# Side-chain changes in a minibinder against a DUF3576 protein

A binder for this site has to cover exposed hydrophobic side chains while accommodating the charged and polar groups around them. Burying the first is generally favorable, whereas stripping water from the second is costly unless the binder supplies a partner. The target is a DUF3576 domain-containing protein from Pseudomonadota, and the binder is a 75-residue miniprotein.

Target sequence: MNRLLRFAILGSLAVSAAACSHHKGRPEADLAASKVTTIGVNAYLWRASLDTLSFMPLLQTDSNGGVIVTDWYVNPNVPTERMKVTVTVLDQDLRADALRVAALREVNRNGAWVSAPVQAATVQKLEDIILTRARDLRRAAVAN

Starting binder: EIIYTKSEAKDLLQFLLKIIILLAKDNDDDDDNSDLKFFLDAYKNQYEELSSESYKSKDGSYYFKFGGKKYIVAP

Modelled complex:
């Protein structure tokens, strides 16, 4: 279940290694027994979240805690805006309330990034996309 | 690096296309929809990158770029 996610986490941590020795100071390996991967995250919601956010650079992916944090993404077609997304999978059940999406938006004004609102409808749309994908992934798995 | 099977890569392309179609419909009706347009444009760029990347098949392995990352497609 978590084999591909461990490799992805290593890749993300390498990007931030310049600040300090992140892997070495991190207790992930020391807390391996405490991060039971079966304690509350639905695998289809997790995978659907990764697929939905795949265009964004990922800062943190914690499959045990069900958290995905992206870095800022600047759309080349709209270079004055950037977005950062956090997805949390809260439960083992494939339900809408087991998924939380948060988005941060900033706009560039006079060379400075300034916080800007994100419409609730946009966040809800991302949640709906993830839910639909998760249900499709489950359906494909059962059909086999 | 993320490793995809050929079937998984195909499925991801179909998923991206579904997202683009969905967001294009919603973007048409909103008068203040810069958020949706941001994501619509992002998914279009990723779909174009994924669909236009050269697959190199020397021993059944393929590569493509998606979101600035290299993905390996296993046969």
């Amino acid at each position: 279940m978590n084999r591909l996610l461990r490799f992805a986490i290593l890749g993300s941590l390498a990007v931030s290694a310049a600040a300090c020795s992140h892997h070495k100071g991190r207790p992930e390996a020391d807390l391996a027994a405490s991060k039971v991967t079966t304690i509350g995250v639905n695998a289809y919601l997790w995978r659907a979240s990764l697929d939905t956010l795949s265009f964004m650079p990922l800062l943190q992916t914690d499959s045990n805690g069900g958290v995905i944090v992206t870095d800022w993404y600047v759309n080349p077609n709209v270079p004055t805006e950037r977005m950062k997304v956090t997805v949390t999978v809260l439960d083992q059940d494939l339900r809408a309330d087991a998924l939380r999406v948060a988005a941060l938006r900033e706009v560039n004004r006079n060379g400075a990034w300034v916080s800007a609102p994100v419409q609730a409808a946009t966040v809800q749309k991302l949640e709906d996309i993830i839910l639909t994908r998760a249900r499709d992934l489950r359906r494909a798995a059962v059909a086999n | 690096e993320i490793i995809y099977t050929k079937s998984e890569a195909k499925d991801l392309l179909q998923f991206l296309l579904k997202i683009i179609i969905l967001l294009a419909k919603d973007n048409d009706d909103d008068d203040d929809n810069s958020d949706l347009k941001f994501f619509l444009d992002a998914y279009k760029n990723q779909y174009e990158e994924l669909s236009s990347e050269s697959y190199k098949s020397k021993d059944g392995s393929y590569y493509f770029k998606f979101g600035g990352k290299k993905y390996i497609v296993a046969p």

All structures and binding effects here are computed, not measured, and may be mistaken. Each step changes the binder and is compared with the parent sequence, the best design up to that point.

## 1. D26N

D26N leaves predicted binding about the same and is not kept. In the binder's first helix, D26 forms a salt bridge with target K125, which the neutral asparagine only grazes. The ion pair seems to add little, perhaps because water competes for both charges.

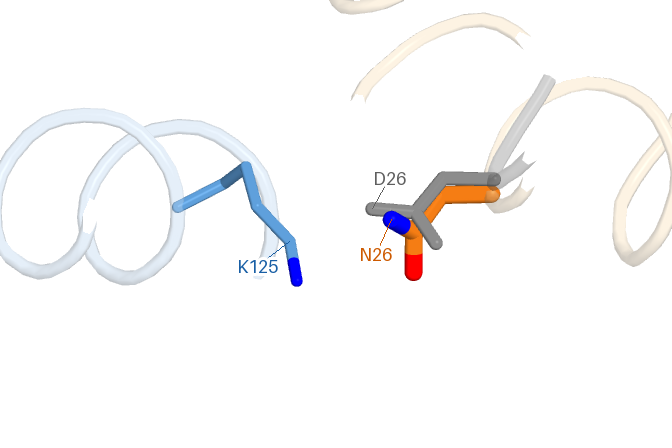
D26N beside target K125, with the old side chain in gray, the new one in orange and target residues in blue. These views use one predicted model apiece and draw its polar contacts as dashes; the description keeps to bonds found in a majority of the models.

## 2. E8Y and F66L

With E8Y and F66L, the design is a better predicted binder and becomes the parent sequence. In the first helix, E8 hardly reaches target R47, whereas Y8 rests against target D51 and hydrogen-bonds to it. Replacing an acid with a hydrogen-bond donor plausibly suits that carboxylate. On the second strand, L66 packs against target S54, which F66 only brushed. This step cannot divide the credit.

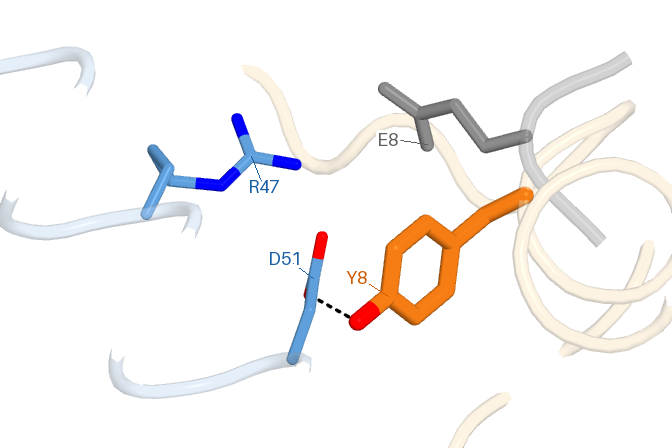
E8Y with target R47 and D51.

## 3. I19V and L66I

Combining I19V and L66I has no clear effect on predicted binding, and neither is retained. The shorter V19, in the first helix, still meets target I129, while I66 loses steady contact with target S54. That contact therefore looks dispensable.

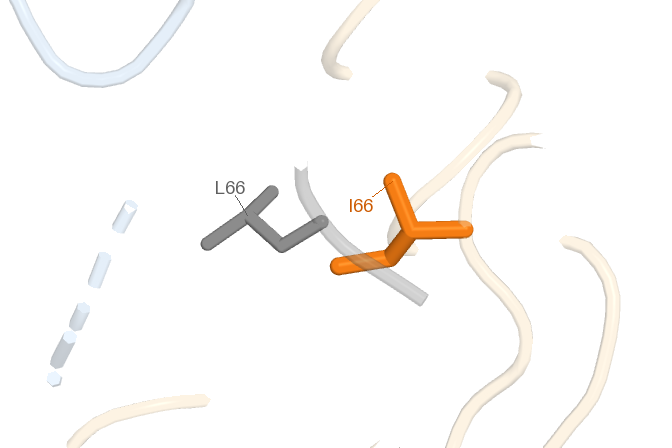
L66I, with the old binder laid onto the new pose and no target residue near enough to draw.

## 4. F38I

F38I is predicted to bind more weakly and is discarded. From the second helix, F38 spreads across target Y73, N75, E81, R82 and M83, and its backbone hydrogen-bonds to N75. Isoleucine retains only E81 and M83. A broad, flat ring appears to cover this patch better than a compact, branched side chain.

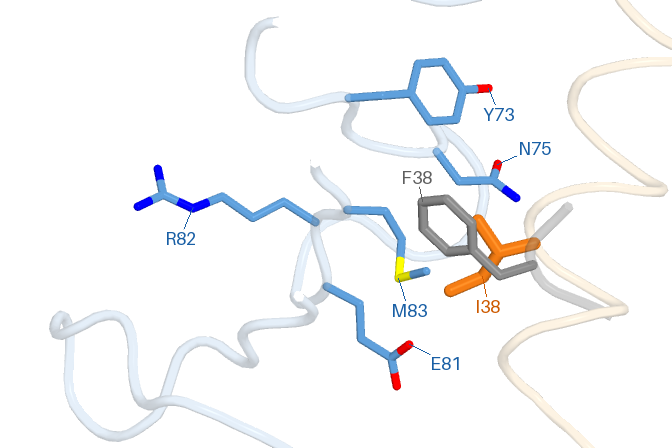
F38I with target Y73, N75, E81, R82 and M83.

## 5. Q46L

Q46L is a much poorer predicted binder, so the parent sequence stands. Q46, in the second helix, lies against target F55, but leucine finds no steady contact. The binder shifts, bringing its L12 and L16 onto target S54 and F55 while breaking the Y8 hydrogen bond to target D51 and the D11 salt bridge to target R133. Added hydrophobicity alone is evidently insufficient here.

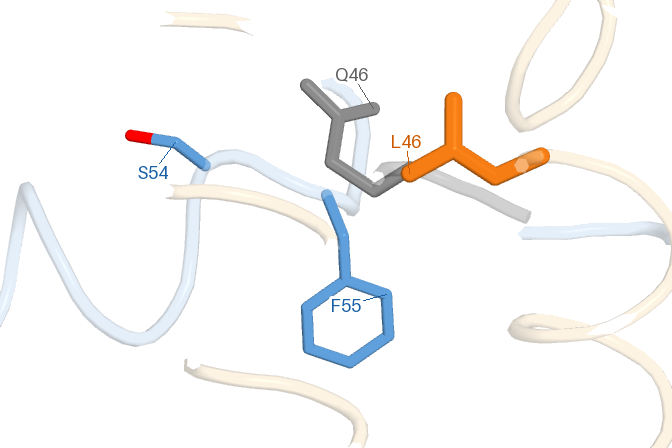
Q46L with target S54 and F55.

## 6. L16N and D35T

The pair L16N and D35T is computed to be roughly neutral and is not adopted. Binder L16 only skims target S54, and asparagine has no stable partner. In the second helix, T35 gives up the aspartate's salt bridge to target R105 and its packing against V118, but keeps T122 and gains hydrogen bonds to Q119. These polar contacts may compensate for one another.

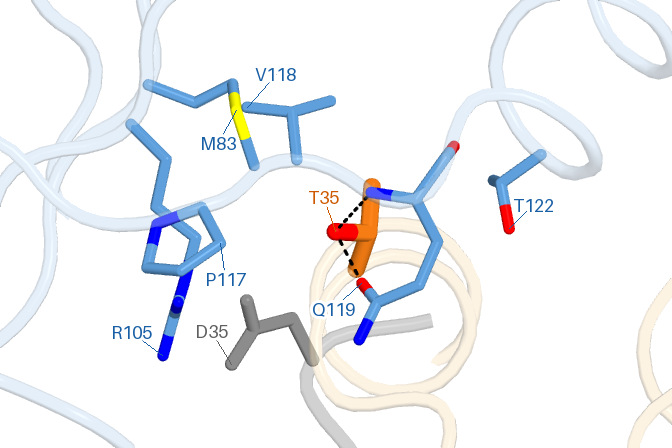
D35T with target M83, R105, P117, V118, Q119 and T122, the old binder laid onto the new pose.

## 7. Q46F

Q46F is predicted to bind far more tightly and becomes the parent sequence. Phenylalanine keeps the contact with target F55 and extends it to S54. On the third strand, binder K69 now packs against target M56 and P57 and hydrogen-bonds to the M56 backbone. Given the leucine result, the ring's reach and flat shape probably matter, and may help seat the binder's sheet against this target loop.

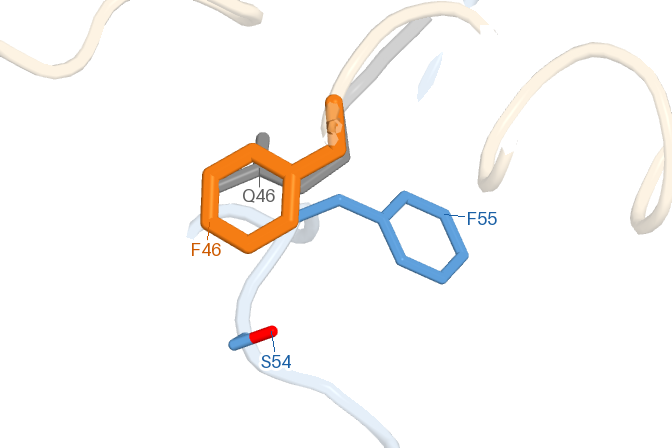
Q46F with target S54 and F55.

## 8. L23I

Predicted binding is essentially unchanged by L23I, which is set aside. This first-helix position trades contact with target K125 for contact with target I129. Both offer hydrocarbon surface, so the exchange may be an even one.

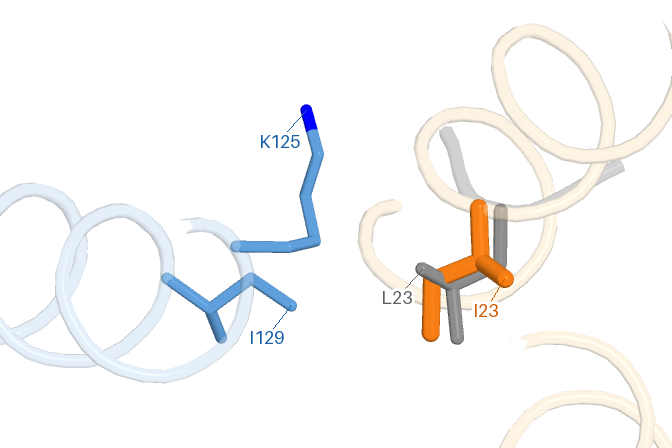
L23I with target K125 and I129.

## 9. Y8E

Y8E is computed to be strongly unfavorable and is dropped. No reliable pose emerges, so the glutamate's contacts cannot be read. The reversal removes the tyrosine that covers and hydrogen-bonds to target D51, and may introduce charge repulsion. Because it acts alone, it suggests that Y8 contributed to the gain in step 2.

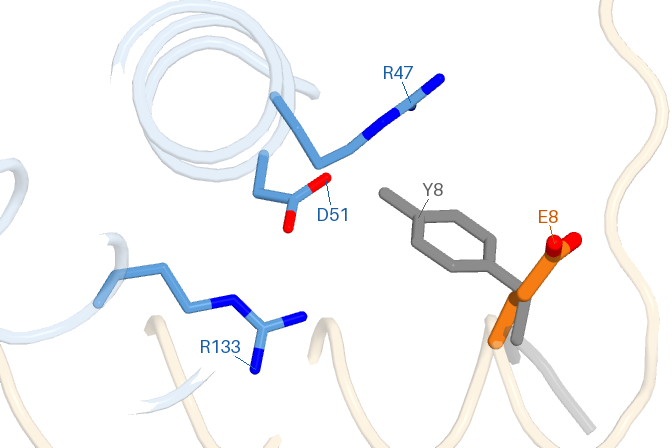
Y8E with target R47, D51 and R133, the variant laid onto the parent's pose.

## 10. F15H

F15H is predicted to bind about as well as the parent sequence, which is retained. F15, in the first helix, contacts target D51, T52, I129 and R133. Histidine stays against D51 and R133, loses I129 and hydrogen-bonds to T52. A polar ring seems acceptable on this mixed surface, with the new bond perhaps offsetting lost packing.

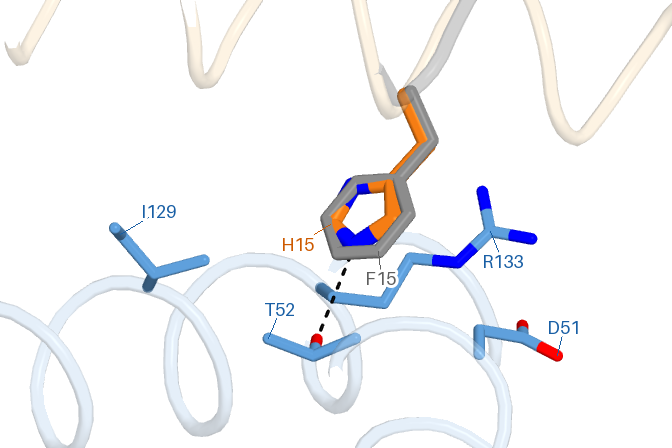
F15H with target D51, T52, I129 and R133, the old binder laid onto the new pose.

## 11. Y8E and L66H

Together, Y8E and L66H are predicted to bind much worse and are not kept. E8 loses the tyrosine's hold on target D51. H66 hydrogen-bonds to target Y73, which leucine scarcely touched, and packs against Y73 and P76. However, the binder moves and its D11 parts from target R133. Y8E alone could account for the loss, leaving the histidine's effect uncertain.

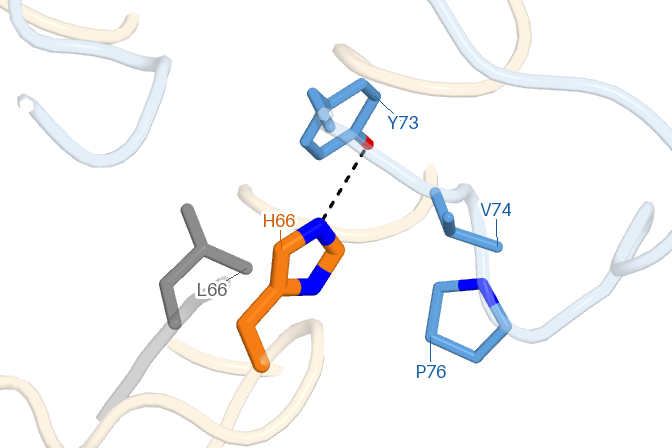
L66H with target Y73, V74 and P76.

## 12. I2K and L16Y

The variant with I2K and L16Y is a far poorer predicted binder and is discarded. Position 2, on the first strand, makes no steady target contact either way. Unlike leucine, Y16 reaches target D51 and bonds to its backbone, but binder F39, Y43 and K69 lose contacts with target V85, T52 and M56, respectively. The bulky ring may disturb the fit, although a structural cost from I2K cannot be excluded.

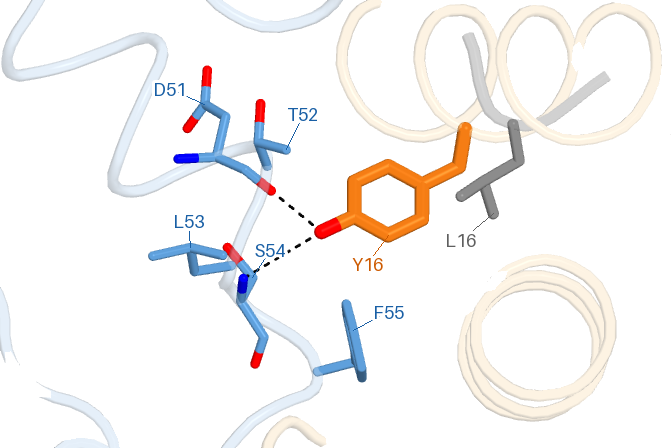
L16Y with target D51, T52, L53, S54 and F55.

## 13. L36N

L36N is predicted to bind far more weakly and is not carried forward. In the second helix, asparagine replaces the leucine's packing against target T122 with a hydrogen bond. The pose shifts, separating binder L22, F39 and Y43 from target K125, V85 and T52, respectively. Nonpolar bulk here probably supports the surrounding interface in a way the hydrogen bond cannot.

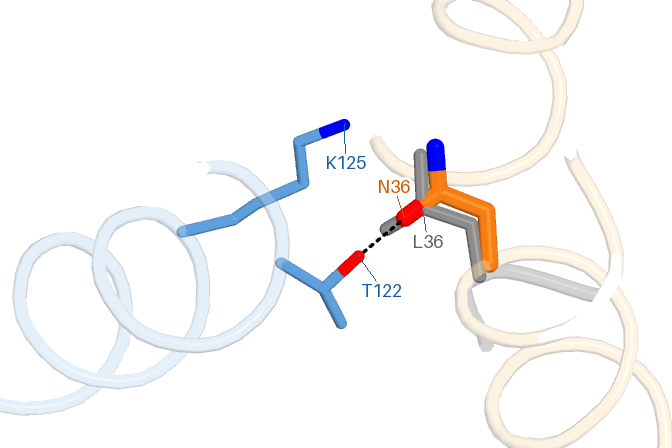
L36N with target T122 and K125.

## 14. Y8F and L12A

Making Y8F and L12A together is computed to be highly unfavorable, and the parent sequence remains. Without the hydroxyl, F8 cannot hydrogen-bond to target D51 and hardly touches it. A12, a helical turn away, loses the leucine's faint contacts with target D51 and S54. Binder N45 also loses its bonds to target N75 and N77. The result is consistent with a role for the hydroxyl, but the lost leucine may contribute.

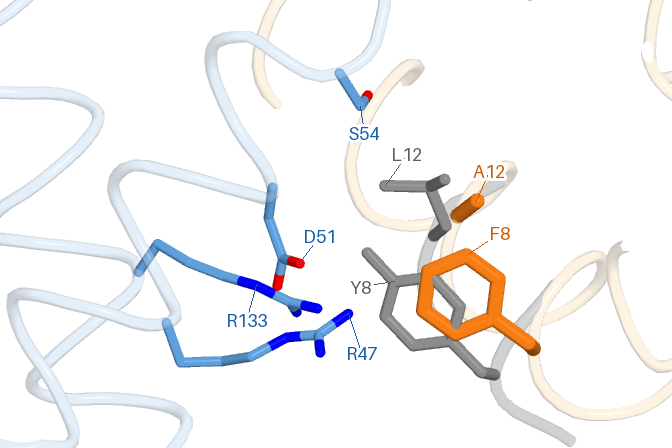
Y8F and L12A with target R47, D51, S54 and R133.

## 15. L12V and L22Q

L12V with L22Q gives a much poorer predicted binder, and both are dropped. In the first helix, V12 settles against target S54 and F55, while Q22 keeps target I129 but loses the leucine's contact with K125. The binder moves, pulling its D11 from target R133 and its F15 from target I129. Either change could unsettle the helix's placement.

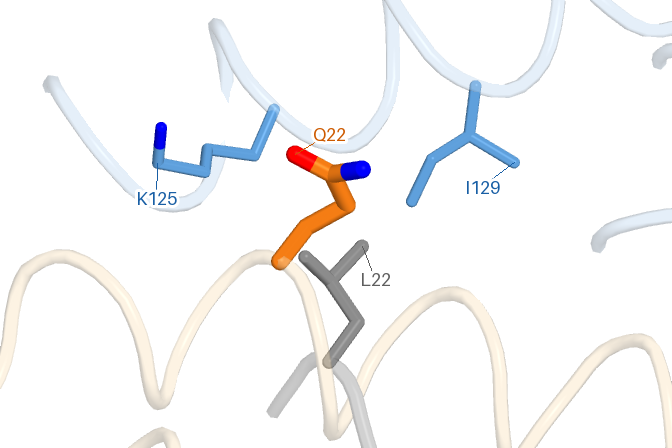
L22Q with target K125 and I129, the old binder laid onto the new pose.

## 16. L22I and F46L

The design carrying L22I and F46L is predicted to bind far worse and is not adopted. I22 preserves the contacts with target K125 and I129, whereas L46 loses the ring's packing against target S54 and F55. The pose shifts and binder D11 again leaves target R133. The resemblance to step 5 makes F46L the likelier cause, though it is not isolated.

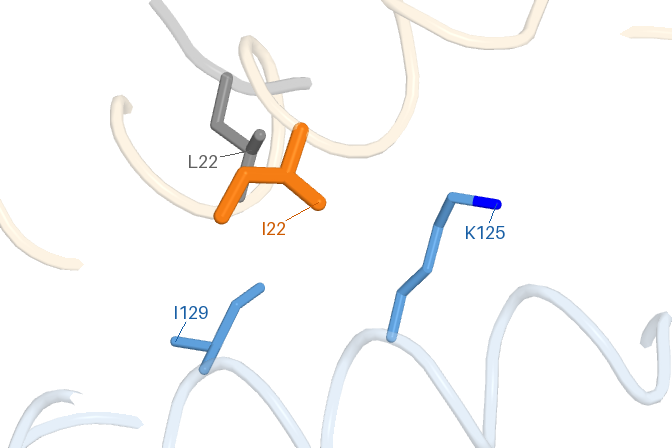
L22I with target K125 and I129.

## 17. A42G and K69L

A42G plus K69L is computed to be unfavorable, so the parent sequence stays. The A42 methyl group sits against target F55 and Y73, which glycine scarcely reaches; glycine also tends to destabilize helices. L69 keeps target P57 but loses the lysine's packing and hydrogen bond at M56. Either loss could explain the result.

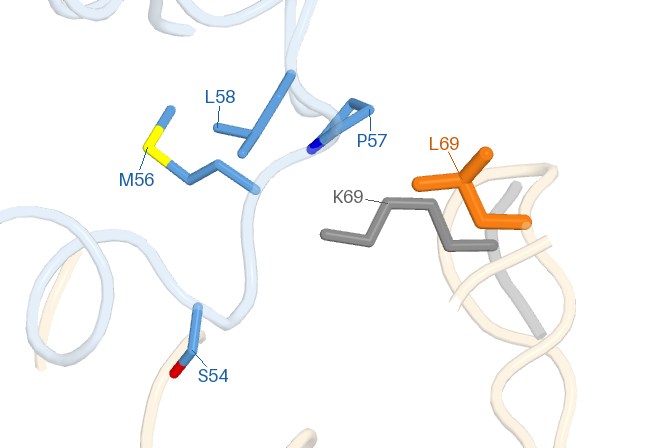
K69L with target S54, M56, P57 and L58.

## 18. Y8E and Y43F

With Y8E and Y43F, the design is predicted to bind more weakly and is not retained. E8 again fails to engage target D51. In the second helix, F43 still packs against target T52 and F55 but lacks the tyrosine's hydrogen bond to the T52 backbone. Y8E alone incurs a large predicted penalty, so this step does not establish a cost for Y43F.

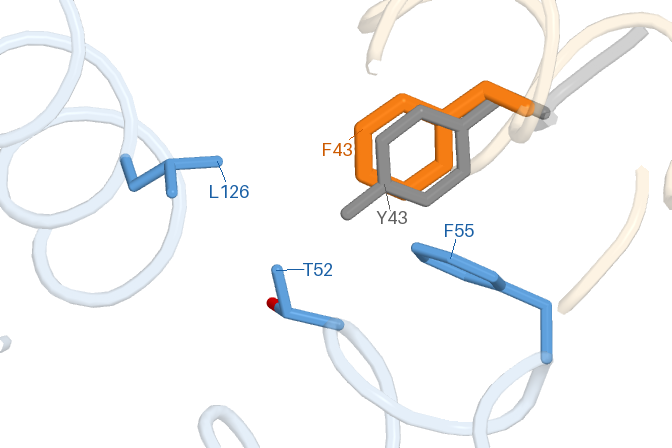
Y43F with target T52, F55 and L126.

## 19. D26Y

D26Y is predicted to bind much more weakly and is discarded. The salt bridge to target K125 is removed, and no dependable pose is obtained. Since asparagine was tolerated in step 1, the ring's bulk is a likelier cause than the lost charge, but no contacts are available to confirm this.

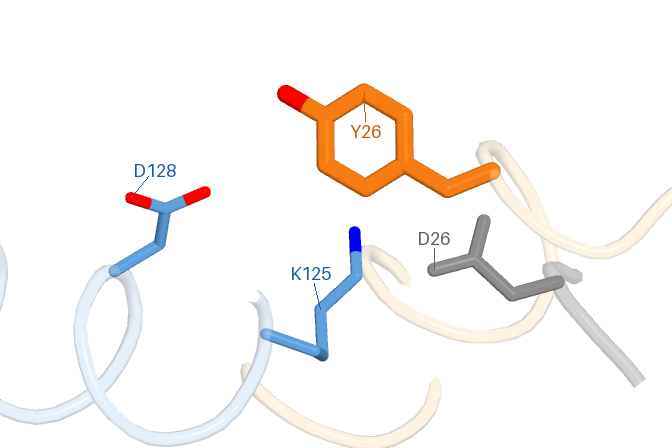
D26Y with target K125 and D128, the variant laid onto the parent's pose.

## The resulting design

The best design is that of step 7, carrying E8Y, Q46F and F66L. It is a far better predicted binder than the start, with a confidently modelled interface.

Final binder: EIIYTKSYAKDLLQFLLKIIILLAKDNDDDDDNSDLKFFLDAYKNFYEELSSESYKSKDGSYYFKLGGKKYIVAP

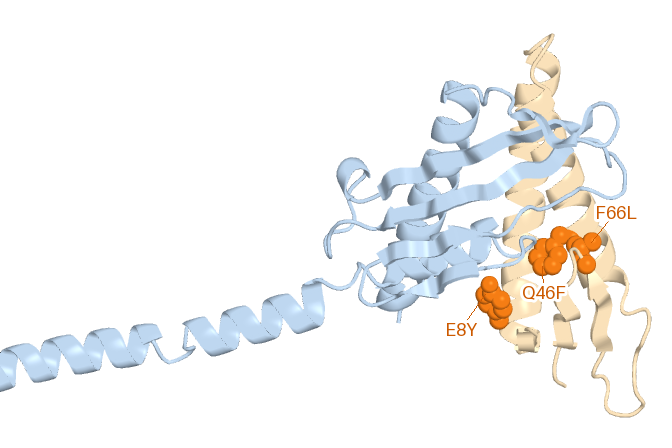
The whole final complex, with the target in pale blue, the binder in pale orange and side chains that differ from the start as orange spheres.

## What the predictions favor

The predictions favor an aromatic-rich second helix. Single changes support F46 against target S54 and F55, F38 across the patch around target Y73 and M83, and nonpolar L36 against target T122. Binder F39, A42 and Y43 also surround target F55, and K69 engages target M56, although their individual contributions are untested.

On the first helix, the predictions favor tyrosine at position 8 as a hydrogen-bond donor to target D51. Position 15 accepts phenylalanine or histidine, positions 19 and 23 tolerate modest aliphatic swaps, and position 26 accepts aspartate or asparagine.

They disfavor glutamate at 8, tyrosine at 26, asparagine at 36, isoleucine at 38 and leucine at 46. New contacts are no guarantee of tighter predicted binding, particularly when they come with a shifted pose that loses the existing interface.